# Substitutions in a minibinder against a two-component system response regulator

The target was a two-component system response regulator, or possibly one domain of it.

Target sequence: MSGAKYIEGDVRIKTIFIAEDDRDLQRLYELLLGMSGFQVLSIANNGEEAIKMFRSFAEKPDIIILDYRMPIKNGLDALKEILQIDHNSRVIFASADKTIKDEVYSNGAMGFLDKPFTHQRLITTLNKCLDAGKLLHS

Starting binder sequence: NSQEKQERKLKKVKKMGLKILRENGLPEKPFKDFFDKRYKEAKNAGDFRLLSLSELKYVLSALVPDEKQDAHEEIRKKFKEIEKQ

Computed backbone of the complex, before any changes:
């Protein structure tokens, strides 16, 4: 269910949607995000599934993490479609290939997570995107 | 055999990973719980290859802060040694 349903005390739990086809990385995301009190809303296995799931969410996730290389529809194509659906979506790209960084930012990505990443870098990147959203929202 | 080799490698990784975390003042529980769950799943499935050394290296490395470079180097070295066995 959406993050709004899991408010604990005065603190709202932030929700993360992930598109990642590698099951080892899916488990890593669940471990690291859970350690820091984020809720993994769902994990899509490819770009096409990501778009289908994204359209179906009653509340959009607070942050979307997209892998670049996925079967069927890659992360860049998924980014473009997500932003067409919701221009305010906060999308972070995760990739081992730094050469795509300029391309994903020019297409509206808000952050870039260089693989491999630590728990520290994941959380720092998420918080930067959440803080930037606060400035825009006000 | 290949299952026994993988199981021995997994046990070495568990001991090494917990030691590195402990020596660096880092919580052991996240790695221990992750390992134990995945190990049990692989054992129940009868295939220890379902829990790869690369997955464990990724998880262990992710739990060590970037500034602890000696620990990251030790992780790389120890995994390379265990993978060669």
């Amino acid at each position: 269910m959406s993050g709004a349903k899991y408010i604990e005390g005065d603190v709202r739990i932030k929700t993360i949607f992930i598109a990642e086809d590698d099951r080892d990385l899916q488990r890593l995301y669940e471990l690291l995000l859970g350690m820091s009190g984020f809720q993994v809303l769902s994990i899509a296995n490819n770009g096409e599934e990501a778009i289908k799931m994204f359209r179906s969410f009653a509340e959009k996730p607070d942050i979307i993490i997209l892998d670049y290389r996925m079967p069927i529809k890659n992360g860049l194509d998924a980014l473009k479609e997500i932003l067409q659906i919701d221009h305010n979506s906060r999308v972070i790209f995760a990739s081992a290939d730094k050469t795509i960084k300029d391309e994903v930012y020019s297409n509206g990505a808000m952050g870039f997570l260089d693989k491999p990443f630590t728990h520290q870098r994941l959380i720092t990147t998420l918080n930067k995107c959440l803080d930037a959203g606060k400035l825009l929202h006000s | 055999n290949s299952q026994e080799k993988q199981e021995r490698k997994l046990k070495k990784v568990k001991k090494m990973g917990l030691k590195i975390l402990r020596e660096n003042g880092l919580p052991e529980k996240p790695f221990k719980d992750f390992f134990d769950k995945r190990y049990k799943e692989a054992k129940n499935a009868g295939d220890f290859r379902l829990l790869s050394l690369s997955e464990l290296k990724y998880v262990l490395s992710a739990l060590v802060p970037d500034e602890k470079q000696d620990a990251h180097e030790e992780i790389r070295k120890k995994f390379k040694e265990i993978e060669k066995q």

All structures and binding outcomes described here were computed, and none was measured experimentally.

## The loop after helix 3

Trial 1 made the substitution D66E. Binder Asp66, in the loop after helix 3, had formed a salt bridge with target Arg121. The variant outperformed the starting design in silico and became the incumbent. Glu66 kept the salt bridge, packed against target Thr118 and made a backbone hydrogen bond to target Gln120, although binder Ala62 lost contact with target Leu28. The extra methylene probably let the residue lie along the target surface while still pairing its charge.

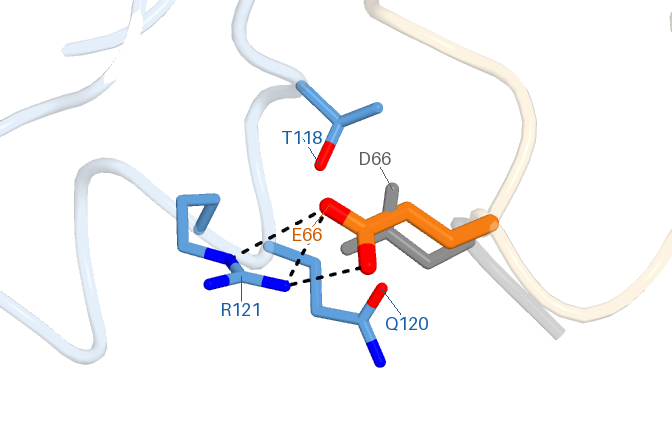
D66E beside target Thr118, Gln120 and Arg121, with the old side chain in gray, the new one in orange and target residues in blue. In every panel, a dashed line is a polar contact in that particular model; a bond that most other predictions lack is treated as absent in the text.

Trial 2 tested E66N, replacing the glutamate that engaged target Thr118, Gln120 and Arg121. This was a far poorer predicted binder than the incumbent, and no reliable complex emerged. Asparagine is shorter and neutral, so the loss of the salt bridge was a likely cause.

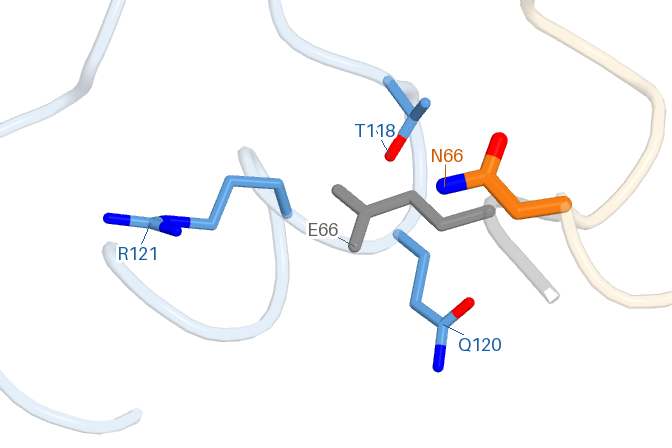
E66N with target Thr118, Gln120 and Arg121.

## Helix 2 and the start of helix 3

Trial 3 combined F34R/R38A/E67D. On binder helix 2, Phe34 had rested against target Arg27 and Leu31, and Arg38 against Arg27 despite their like charges; Glu67 only grazed target Gln120. The variant underperformed by a wide margin in silico and could not be docked with confidence. Placing a positive charge beside a leucine and an arginine may have been costly, but no substitution was isolated.

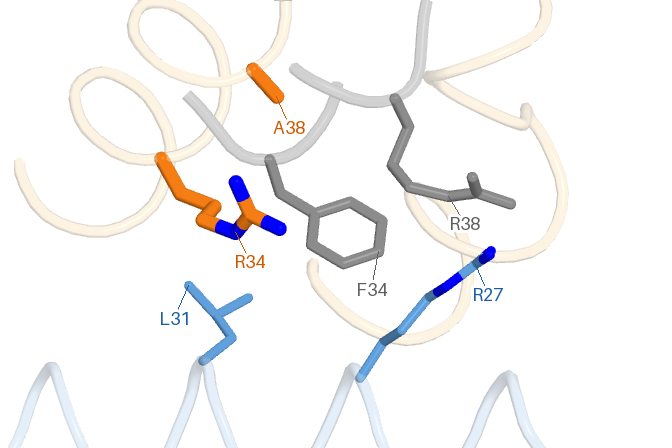
F34R and R38A with target Arg27 and Leu31.

Trial 4 introduced E55Q/S61A/V64S. Binder Glu55, on helix 3, had formed a salt bridge with target Arg27 while lying against the like-charged Asp24. Binder Ser61 and Val64 only brushed target Thr118. Predicted binding was much poorer, with no dependable pose. Glutamine keeps the shape of glutamate but not its charge, which made the salt bridge a suspect, though the other substitutions could have contributed.

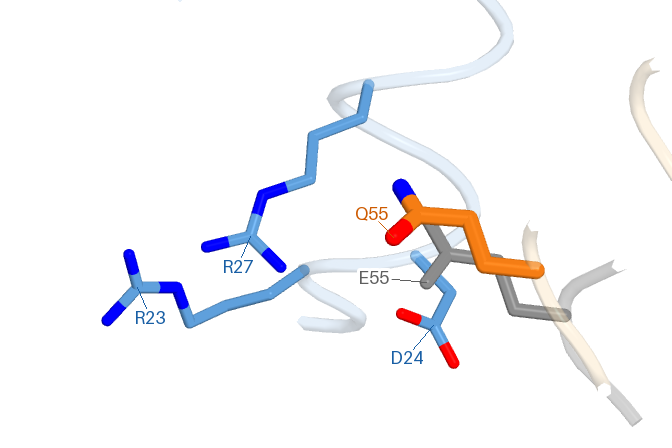
E55Q with target Arg23, Asp24 and Arg27.

In trial 5, S52N replaced a binder serine in the loop before helix 3 that made only marginal contact with target Asp24. The variant greatly underperformed the incumbent in silico, and its placement was uncertain. So slight an original contact did not explain the result.

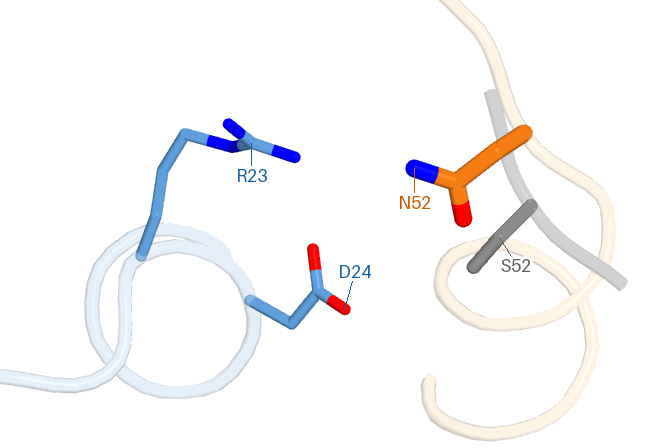
S52N with target Arg23 and Asp24.

Trial 6 tested R38N/E55K/P65L. Binder Arg38 had lain against target Arg27, Glu55 had bridged to Arg27 beside Asp24, and Pro65 had grazed target Gln120. The result was a far poorer predicted binder. Lys55 formed salt bridges with target Asp22 and Asp24, Asn38 hydrogen-bonded to Arg27, and Leu65 remained peripheral. Elsewhere, binder Glu41 paired with target Arg27, Leu63 reached target Leu31, and Glu66 hydrogen-bonded to target Thr118. These apparently favorable contacts did not account for the decline, a reminder that plausible pairings need not improve a prediction.

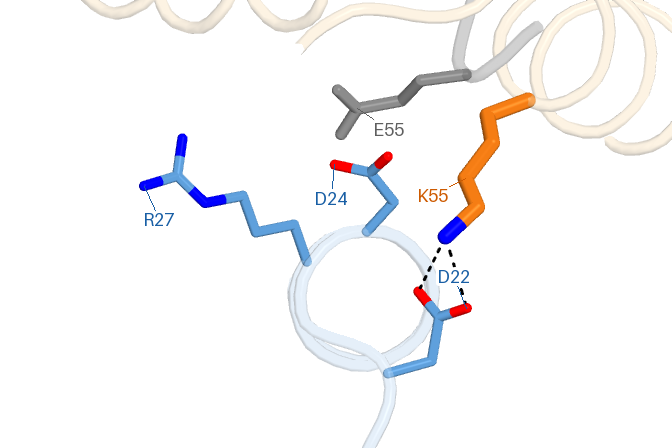
E55K with target Asp22, Asp24 and Arg27.

## The leucine-rich patch and its borders

Trial 7 made P30Y/E55Y/A62S. Binder Pro30 had packed against target Met35, and Glu55 had paired with target Arg27. Binder Ala62 sat against target Leu32, its backbone hydrogen-bonded to that of target His119. In silico the variant fell far behind the incumbent, yielding no trustworthy complex. Added bulk, the removal of a charge and a hydroxyl facing leucine were all possible causes.

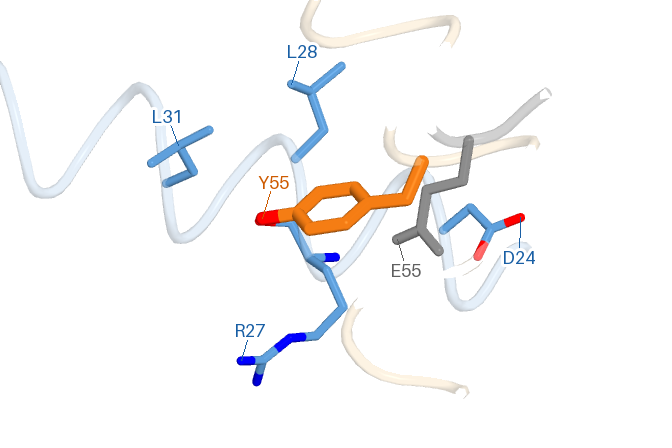
E55Y with target Asp24, Arg27, Leu28 and Leu31.

Trial 8 combined Y58I/A62Y/E66W. On binder helix 3, Tyr58 had covered target Leu25, Leu28 and Pro116, and Ala62 had met Leu32 and His119; Glu66 held the salt bridge to target Arg121. This design was a much poorer predicted binder, with no well-defined pose. Tyrosine may not have fitted where the two backbones approached closely, and tryptophan could not supply the charge at position 66.

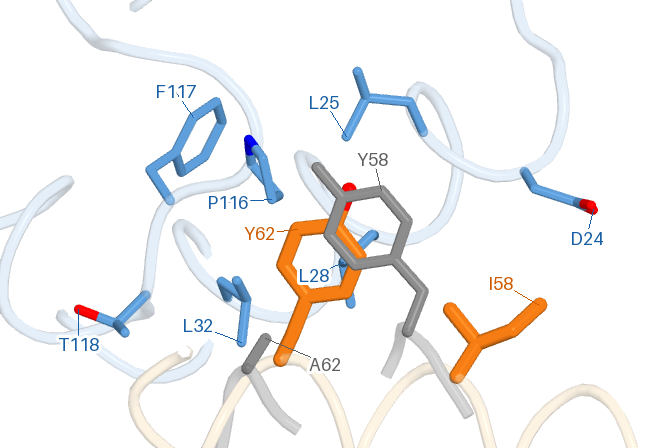
A62Y and Y58I with target Asp24, Leu25, Leu28, Leu32, Pro116, Phe117 and Thr118.

Trial 9 introduced P30Y/Y58W/E66H, changing the binder residues that met target Met35, the Leu25/Leu28/Pro116 surface and Arg121, respectively. It underperformed heavily in silico, and the complex was not reliably modelled. Removing the acid at position 66 might alone have sufficed, as trial 2 suggested, so the larger aromatics could not be judged.

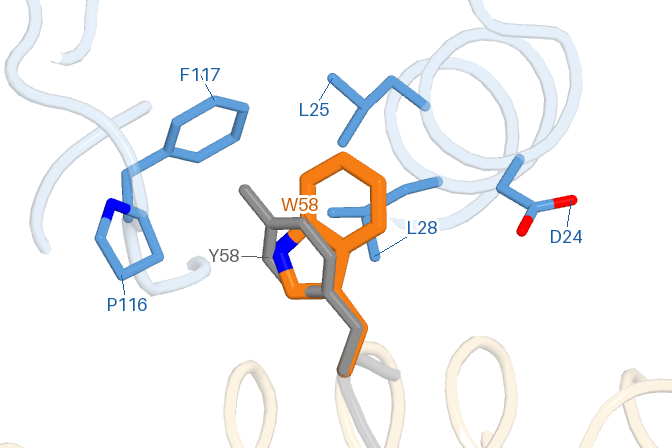
Y58W, with the variant laid onto the earlier design's pose, beside target Asp24, Leu25, Leu28, Pro116 and Phe117.

In trial 10, S52D altered the binder serine that brushed target Asp24. The variant was a far poorer predicted binder and had no credible placement. Repulsion from Asp24 was conceivable, but neutral asparagine had also fared badly. A need for a small residue or a particular loop geometry would fit both results, although the contacts established neither.

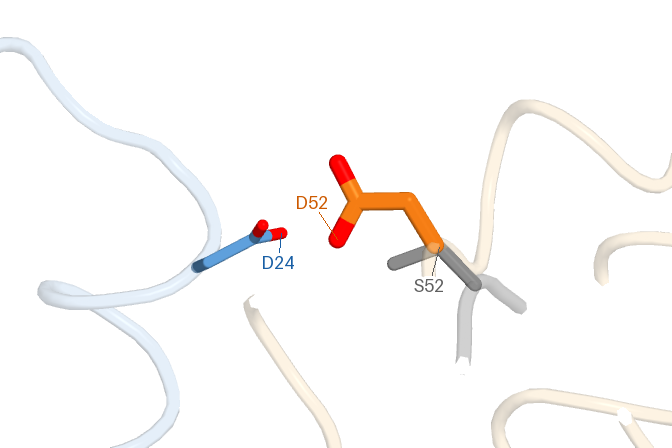
S52D with target Asp24.

Trial 11 tested E55L/Y58L/L63H along binder helix 3. Glu55 had paired with target Arg27, Tyr58 had lain over Leu25, Leu28 and Pro116, and Leu63 had packed against Met35. The variant greatly underperformed in silico, leaving its binding mode unresolved. It gave up a salt bridge and put a polar ring where leucine had faced methionine; either could have mattered, and the three effects were not separable.

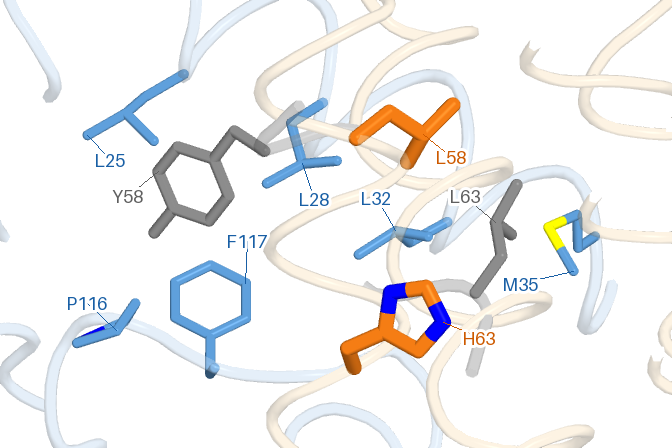
Y58L and L63H, with the variant laid onto the earlier design's pose, beside target Leu25, Leu28, Leu32, Met35, Pro116 and Phe117.

## The Thr118–Arg121 edge

Trial 12 made E66G, removing the binder side chain that lay against target Thr118 and paired with Arg121. Predicted binding was far poorer, and no convincing complex formed. Glycine offers neither charge nor side-chain packing and may also have loosened the loop. Like trial 2, this pointed to a need for an acid here.

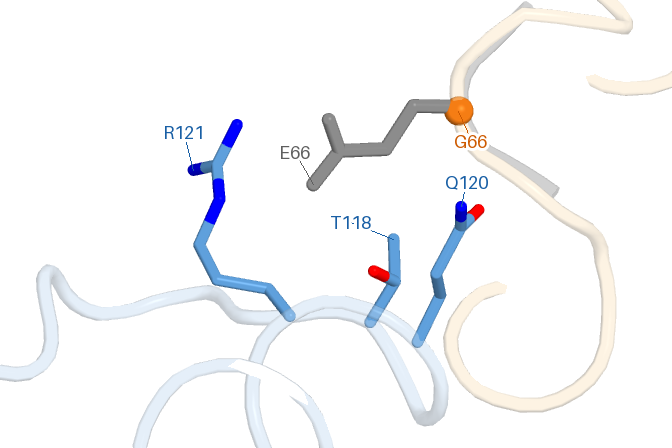
E66G with target Thr118, Gln120 and Arg121.

## The faces of helices 2 and 3

Trial 13 combined K12A/K32S/Y58M. Binder Lys12, on helix 1, and Lys32, on helix 2, had no persistent target contacts, whereas Tyr58 packed against target Leu25, Leu28 and Pro116. The variant was a better predicted binder and became the incumbent, with all three substitutions carried forward. Met58 lay against target Asp24, Leu25 and Leu28, while Ala12 and Ser32 stayed clear of the target. Binder Ala62 regained target Leu28, and Glu66 lost its backbone hydrogen bond to target Gln120. A flexible, slimmer side chain may have let helix 3 settle onto the leucines, but an indirect benefit from removing the lysines could not be excluded.

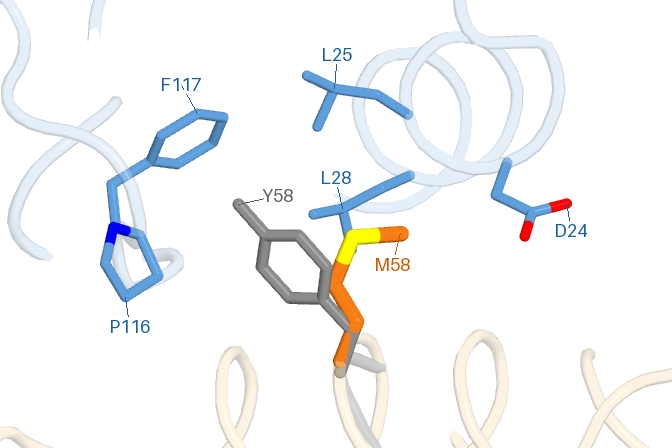
Y58M with target Asp24, Leu25, Leu28, Pro116 and Phe117.

In trial 14, F34Y added a hydroxyl to the binder ring that rested on target Arg27 and Leu31. The variant performed about as well as the incumbent in silico and was not retained. Tyr34 made the same contacts, suggesting that the ring did the packing and the hydroxyl added little.

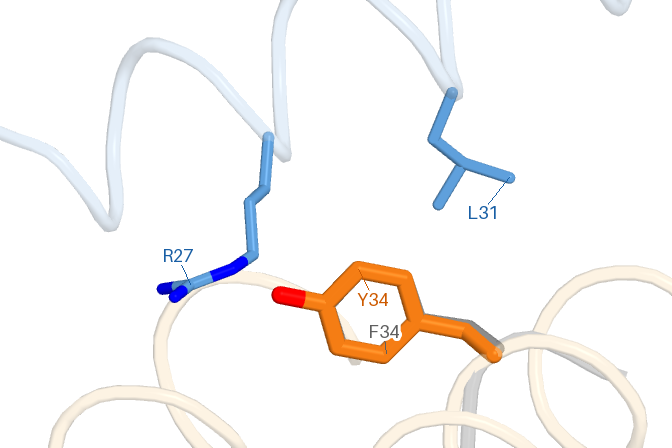
F34Y with target Arg27 and Leu31.

Trial 15 introduced F34N/E55D/E66Q. Binder Phe34 had packed on target Arg27 and Leu31, Glu55 had bridged to Arg27, and Glu66 had engaged Thr118 and Arg121. The design underperformed substantially in silico. It adopted a different pose, in which binder Asn34 lay against target Gly34 and Met35 and hydrogen-bonded to the Gly34 backbone. Binder Asp55 met target Leu28, and Gln66 met target Gln120. Losing the aromatic packing and both salt bridges together probably left too little to hold the original orientation.

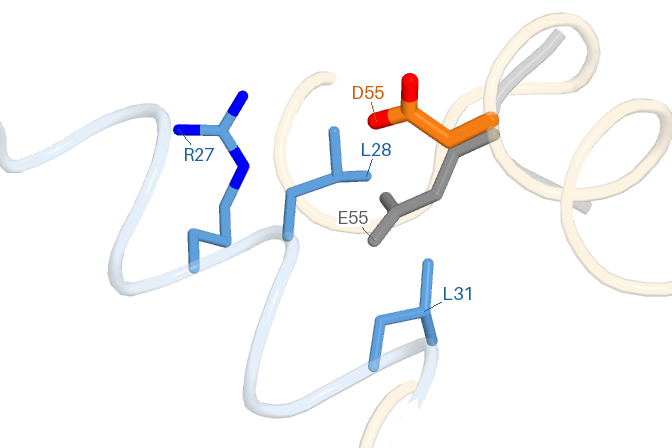
E55D, with the old binder laid onto the new pose, beside target Arg27, Leu28 and Leu31.

## Helix 3 and the adjoining loop

Trial 16 tested S61D at a binder helix 3 position that only skimmed target Thr118. Predicted binding was essentially unchanged, and the incumbent stood. Asp61 was just as peripheral, so its charge apparently found neither a partner nor a conflict.

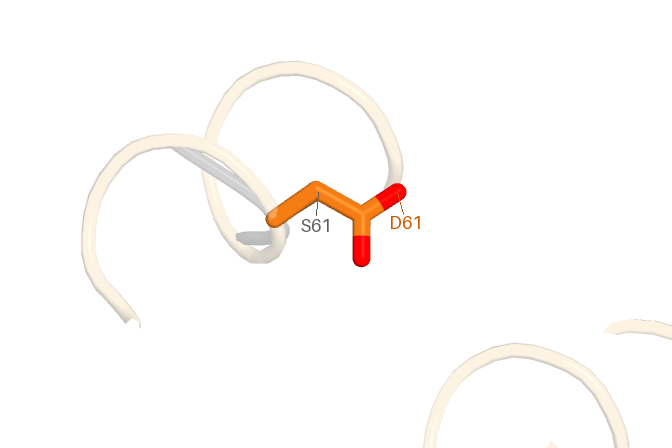
Close-up of S61D, with no target residue near enough to be drawn.

In trial 17, E67Q neutralized a binder loop residue that grazed target Gln120. The variant matched the incumbent approximately in silico and was set aside. Gln67 had no persistent target contact. Unlike its neighbor at position 66, this acid appeared dispensable.

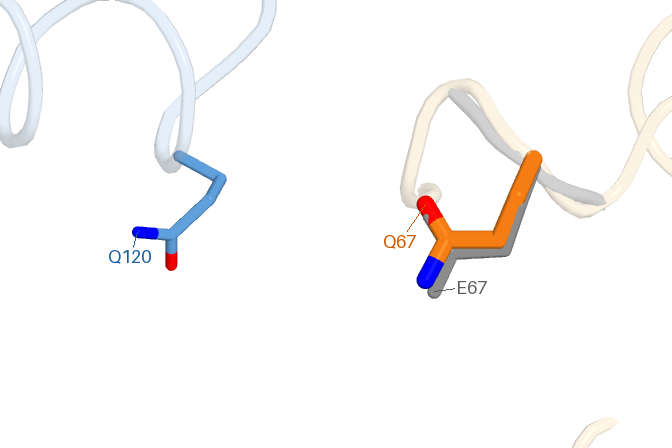
E67Q with target Gln120.

Trial 18 made M58L, replacing the binder methionine that lay against target Asp24, Leu25 and Leu28. It was neither a clearly better nor a clearly poorer predicted binder, so methionine was kept. Leu58 touched the same residues, suggesting that either aliphatic side chain suited the patch. This also made E55L or L63H the likelier liability in trial 11, although the background there differed.

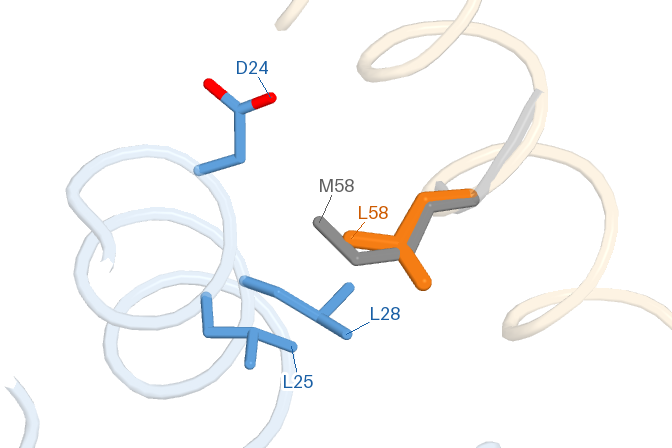
M58L with target Asp24, Leu25 and Leu28.

## The resulting interface

The best design came from trial 13 and carried K12A/K32S/Y58M/D66E relative to the start. It was a far better predicted binder than the starting design, and its interface was modelled with confidence.

Final binder sequence: NSQEKQERKLKAVKKMGLKILRENGLPEKPFSDFFDKRYKEAKNAGDFRLLSLSELKMVLSALVPEEKQDAHEEIRKKFKEIEKQ

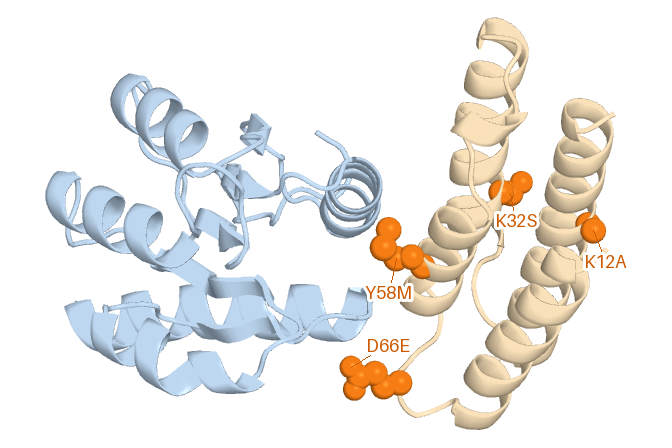
The whole final complex, with the target in pale blue, the binder in pale orange and the side chains that differ from the start as orange spheres.

The predictions favored a nonpolar binder face over the target's leucines and Met35. Binder position 58 accepted methionine or leucine against target Leu25 and Leu28, and position 34 accepted phenylalanine or tyrosine against target Arg27 and Leu31. Binder Val59 met target Leu28, while Pro30 and Leu63 covered target Met35. Binder Ala62 fitted against target Leu28 and Leu32, where a small side chain presumably allowed its backbone bond to His119. None of these last four positions was varied alone.

Around that face, the predictions favored glutamates facing the target's arginines. The clearest case was binder Glu66, which paired with target Arg121, outperformed aspartate in silico and was much preferred to asparagine or glycine. Binder Glu55 paired with target Arg27, and every design that replaced it was a far poorer predicted binder, though each carried other substitutions too.

The computed outcomes argued against removing the acid at binder position 66 and against asparagine or aspartate in place of Ser52. More tentatively, they disfavored replacing Glu55, adding bulk at positions 30 and 62, or putting polar or charged residues in place of Phe34, Ala62 and Leu63. Binder positions 61 and 67 tolerated the single substitutions tested but offered no predicted gain.